The target was a calcium-binding protein: MVEEAIVDCYNESEQVTGLYTMIEDNLAVPFETTVLGVPVTVVRVQLTLRDEIVAVCRRAGTRQTVPLLDLPLPSPPPAGSEWIAAYHHWRRGG

Starting nanobody, numbered sequentially along the chain: QVQLVESGGGLVQVGGSLRLSCVVSGSISSFIMIGWYRQAPGKRREMVADIFDDDDTDYAGSVKGRFTISRDNAKKTSYLQMNNVKPEDTGVYYCRLGLYGTYWGQGTQVTVSS

A model of the two together, with the target as the first chain:
Amino acid sequence: MVEEAIVDCYNESEQVTGLYTMIEDNLAVPFETTVLGVPVTVVRVQLTLRDEIVAVCRRAGTRQTVPLLDLPLPSPPPAGSEWIAAYHHWRRGG
Amino acid sequence: QVQLVESGGGLVQVGGSLRLSCVVSGSISSFIMIGWYRQAPGKRREMVADIFDDDDTDYAGSVKGRFTISRDNAKKTSYLQMNNVKPEDTGVYYCRLGLYGTYWGQGTQVTVSS
């Protein structure tokens, strides 16, 4: 057994990458939501170099990323949002 | 039912050019967003370019200035013009339609050779 601080990072990285792939493949985009009172359109998800999943949001010709765990979902939520819920669950330790 | 068919892939020399097409067919009301993604062997699929219904565009940093995304709404087609191609551009290129759902094409292979 190799106790790898790198393996723990790689294990988390592999897990986040798997969650990202499911979200990228299945989340229905675009969809609209409101972040801090501002209407935005979510156009895709992105995995950062720090292994964080972010929503790429579009507003009036500008782009901004929002951590996916901080993104409010509309009602009803977009198809595939169950994978966002899985990401929330994973972050909380399961 | 919505289908996306990519075409135009093939072999291209380093520094050369290639144009990909994505034709959208089926029962749709309008384009909202079309994107191009690529996947090299052993790597995660990555965004290359997006075009929106107002003709605004977004590009991955690695292709900005070399690739141009465009669309023809009458033909329900998106184009990806690839100029000054590099070996790192090799991969399967997919189009993706944003229309309150996730629709992916089956992909077209691009191979950059020296």

All structures and binding effects here were inferred by computation rather than observed.

The first candidate carried G98Y and G101R in CDR3, where G98 had grazed target V29 and P30, and G101 target A28 and V29. Its interface was predicted to bind worse, and no reliable placement emerged. Tyrosine may have been too bulky for a glycine site, though the changes were not separated.

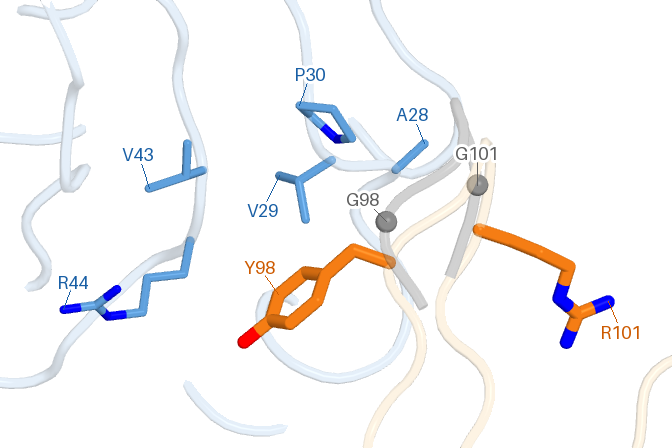
G98Y and G101R near target A28, V29 and P30, with old side chains gray, new ones orange and target residues blue. The close-ups each come from a single predicted structure, whose polar contacts are dashed; a bond that most other predictions lack is treated as absent in the text.

L99K and G101N came next; L99 had made a backbone hydrogen bond with target V29. The pair probably made little difference to binding, so the parent sequence stayed. That bond disappeared and both new residues only brushed the target, but binder R96 and T102 gained hydrogen bonds to the backbone of target L27 and N26, respectively, perhaps compensating.

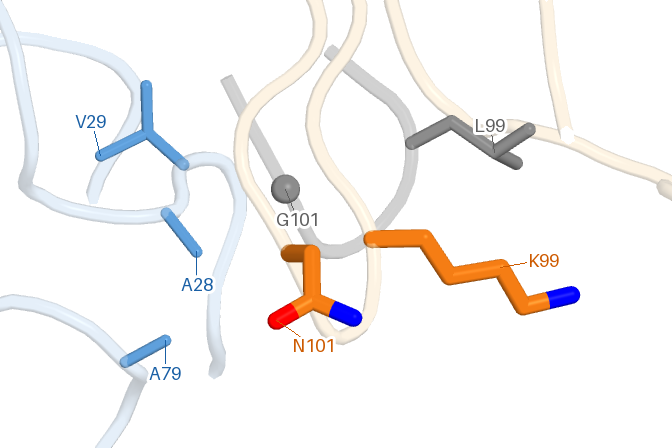
L99K and G101N beside target A28, V29 and A79.

D58N altered a CDR2 aspartate salt-bridged to target R44 and R63, while Y100I replaced a CDR3 tyrosine skimming target A28, V29 and P30. The modelled complex formed far less readily, with no dependable arrangement. Asparagine has aspartate's shape without its charge, so weaker attraction to the arginines was a plausible cause.

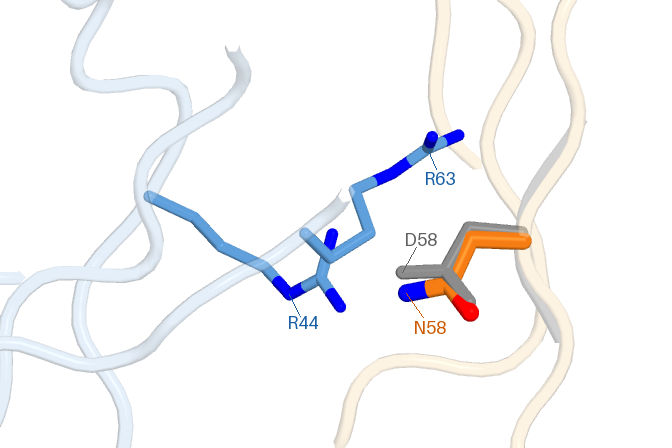
D58N overlaid on the earlier pose, with target R44 and R63.

Y100S and G101R changed neighbouring CDR3 residues that had lightly touched target A28 and V29. The predicted interface was far more stable, and this candidate became the parent sequence. Both new residues merely grazed target A28 and A79, but binder M33 gained packing against target V29, Y37 against E24, and D58 against R63. The altered loop may have let the surrounding surface settle closer.

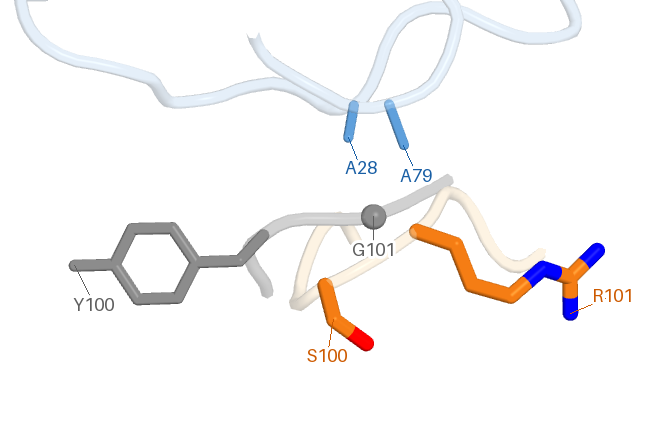
Y100S and G101R near target A28 and A79, with the old binder overlaid on the new pose.

F52V shrank a CDR2 ring resting on target V43 and R58, and T102I replaced a CDR3 threonine hydrogen-bonded to the backbone of target N26, L27 and A28. Introduced into the parent sequence, they produced a predicted loss in binding. V52 no longer reached V43, and I102, lacking a hydroxyl, offered only packing. Binder M33, Y37 and D54 also lost contacts, which gains elsewhere apparently did not offset.

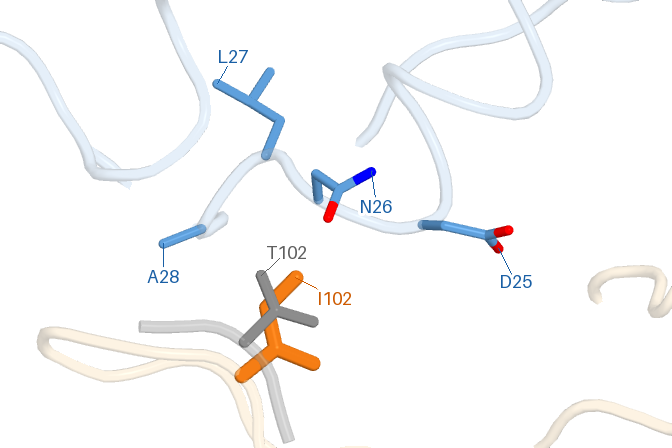
T102I beside target D25, N26, L27 and A28.

D54E lengthened a CDR2 aspartate paired with target R58, and R101A trimmed an arginine brushing target A28 and A79. Expected affinity was about unchanged, and the parent sequence was kept. E54 found no steady partner, while binder D50 gained a salt bridge to target R63 and F52 reached target P30 and T41. A101 kept the same light contacts, suggesting that the arginine was dispensable.

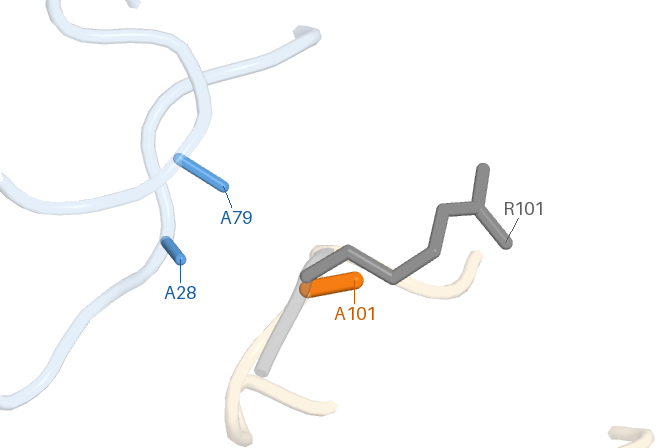
R101A near target A28 and A79.

D58P and R96S replaced the aspartate held by target R44 and R63 and a CDR3 arginine hydrogen-bonded to the backbone of target E24 and L27. This variant was predicted to bind far worse and could not be placed reliably. Proline has no charge, and serine was probably too short to reach that backbone.

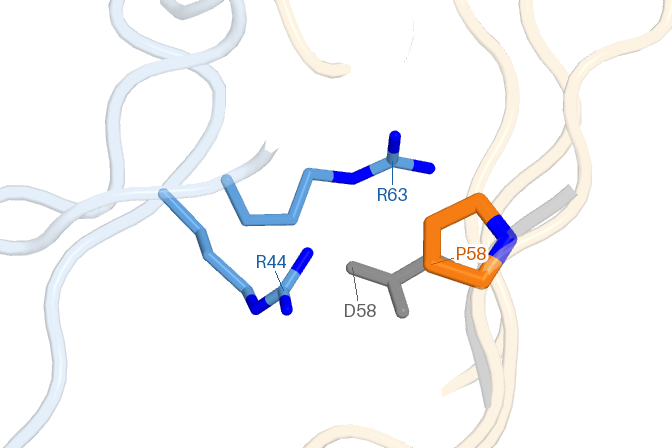
D58P overlaid on the earlier pose, with target R44 and R63.

I32V shortened a CDR1 residue lying against target P30, while R96Y replaced the arginine bonded to target E24 and L27. Together they probably impaired binding severely. V32 still met P30, but Y96 only grazed target R44, and the nanobody shifted, losing packing from M33 and Y37. The missing arginine hydrogen bonds seemed the likelier cause.

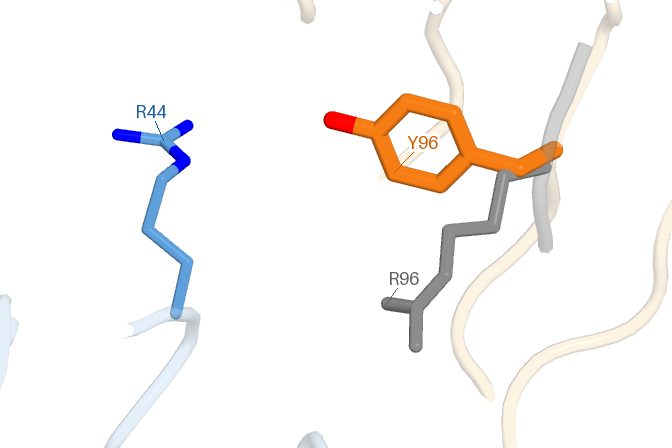
R96Y near target R44, with the old binder overlaid on the new pose.

F52D and R96L exchanged the ring on target V43 and R58 and the arginine at target E24 and L27. The computed complex formed far less readily, and its geometry was uncertain. Aspartate would suit the nonpolar V43 poorly despite the nearby arginine, and leucine's side chain cannot donate hydrogen bonds.

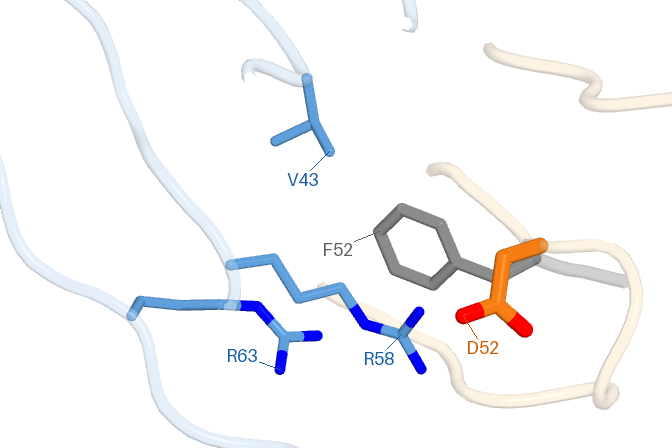
F52D overlaid on the earlier pose, with target V43, R58 and R63.

T57L altered a CDR2 residue whose backbone bonded to target R63, and G98E the glycine near target V29 and P30. The modelled interface was far less stable, with no trustworthy placement. Leucine could in principle have kept a backbone bond, so suspicion fell on crowding at position 98, as with tyrosine earlier.

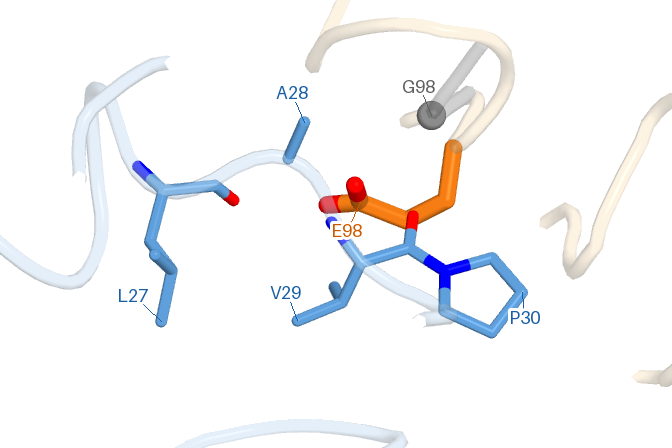
G98E overlaid on the earlier pose, with target L27, A28, V29 and P30.

D54A and D58G removed aspartates salt-bridged, respectively, to target R58 and to target R44 and R63. They produced a large predicted loss in binding. A54 made no lasting contact, G58 scarcely reached R63, and binder R44 left target Y20. Since the D54 bridge had been lost earlier without net cost, position 58 probably mattered more.

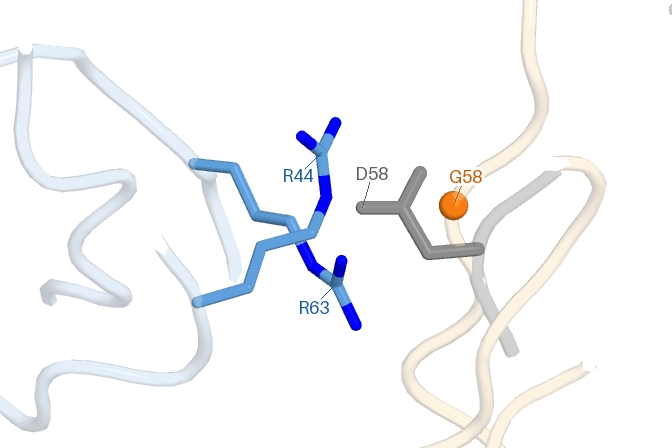
D58G with target R44 and R63.

D54W and L99W put tryptophans in place of the partner of target R58 and a leucine now just brushing target A28. Expected affinity was far lower, and no convincing complex emerged. Both sites had accepted other changes, so bulk at either may have been responsible.

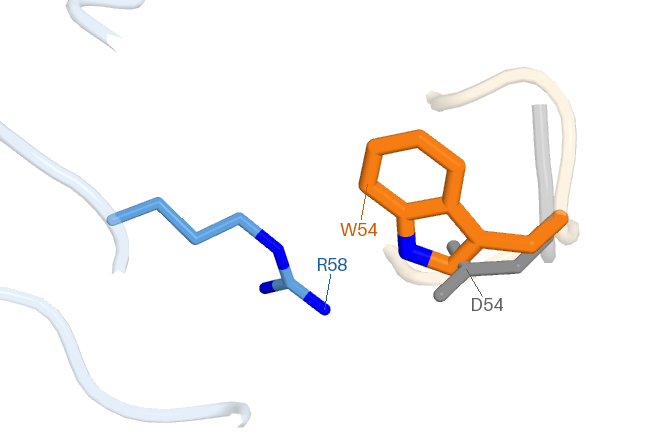
D54W beside target R58.

M33L replaced a CDR1 methionine nestled against target V29, P30 and V43, while L99A shortened the leucine near target A28. The interface was predicted to bind better, and this candidate became the parent sequence. L33 kept P30 and V43, and A99 grazed A28 and V29. Binder D50 gained target R63, F52 gained P30 and W104 gained E24, although T102 lost its bonds to target N26 and A28. A slightly different seating may have explained the gain, which neither change could claim alone.

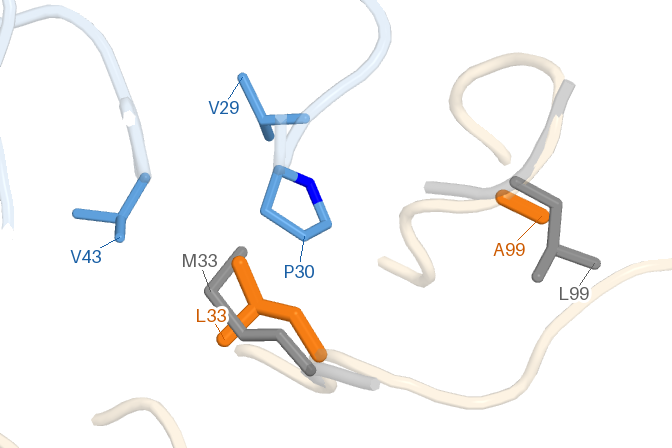
M33L and L99A with target V29, P30 and V43.

D56Y and D58Y replaced CDR2 aspartates that together had bridged to target R44, R58 and R63. The pair probably impaired binding greatly. Y56 lay against R58 and Y58 against R63, but the salt bridges from these positions were gone. Aromatic packing apparently could not replace charge pairing on this basic patch.

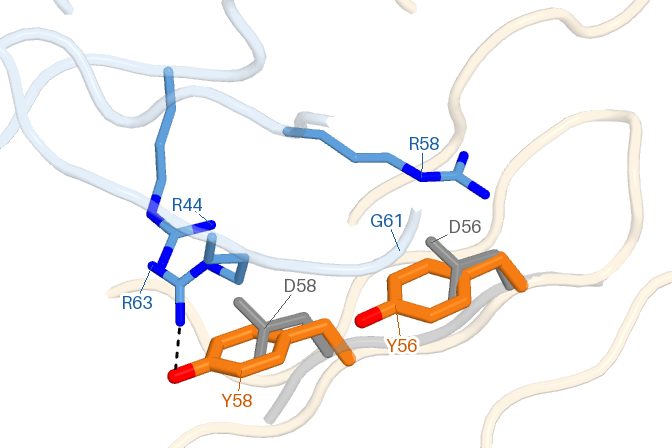
D56Y and D58Y with target R44, R58 and R63.

L33P and D58Y changed the leucine on target P30 and V43 and the aspartate between target R44 and R63. The modelled complex formed far less readily and had no credible orientation. Besides the lost charge, proline may have distorted the binder's backbone.

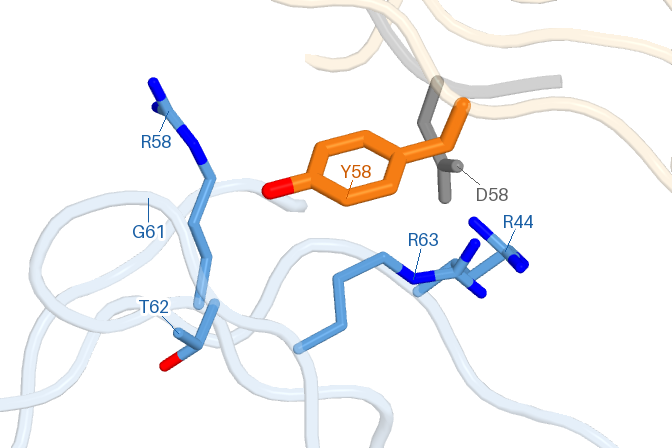
D58Y with target R44, R58 and R63.

L33T and D56N replaced that same leucine and the aspartate paired with target R58 and R63. The predicted interface was far less stable, and its arrangement unresolved. Threonine offers less nonpolar surface and asparagine no charge, so either could have contributed.

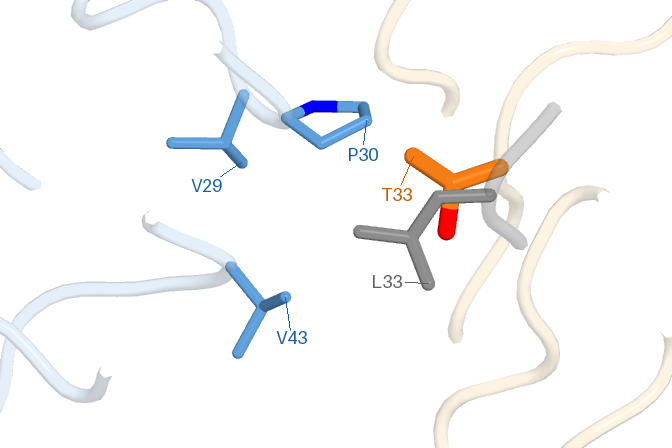
L33T near target V29, P30 and V43.

The best design carried M33L, L99A, Y100S and G101R, and was predicted to bind far better than the start, with a confidently modelled interface: QVQLVESGGGLVQVGGSLRLSCVVSGSISSFILIGWYRQAPGKRREMVADIFDDDDTDYAGSVKGRFTISRDNAKKTSYLQMNNVKPEDTGVYYCRLGASRTYWGQGTQVTVSS

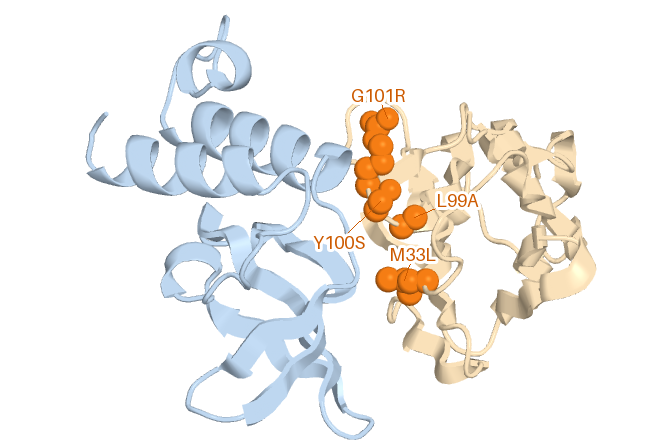
The final complex, with the target pale blue, the binder pale orange and side chains differing from the start as orange spheres.

Although changes always came in pairs, the predictions favored a consistent pattern. Target R44, R58 and R63 called for acidic partners at binder positions 50, 56 and 58, with D54 more expendable. Target P30 and V43 suited the nonpolar cluster of binder I32, L33 and F52. The backbone of target E24 and L27 favored hydrogen-bond donors, binder R96 and T102. In the framework, which was never varied, binder R45 paired with target E24 and D25, W104 lay against the same residues, and binder R44 rested on target T17, Y20 and L47.

In CDR3, the predictions favored glycine at 98 and small residues at 99 and 100, while 101 was permissive. They argued against neutralizing D56 or D58, replacing R96 or F52, putting proline or threonine at 33, and adding large rings at 54, 98 or 99.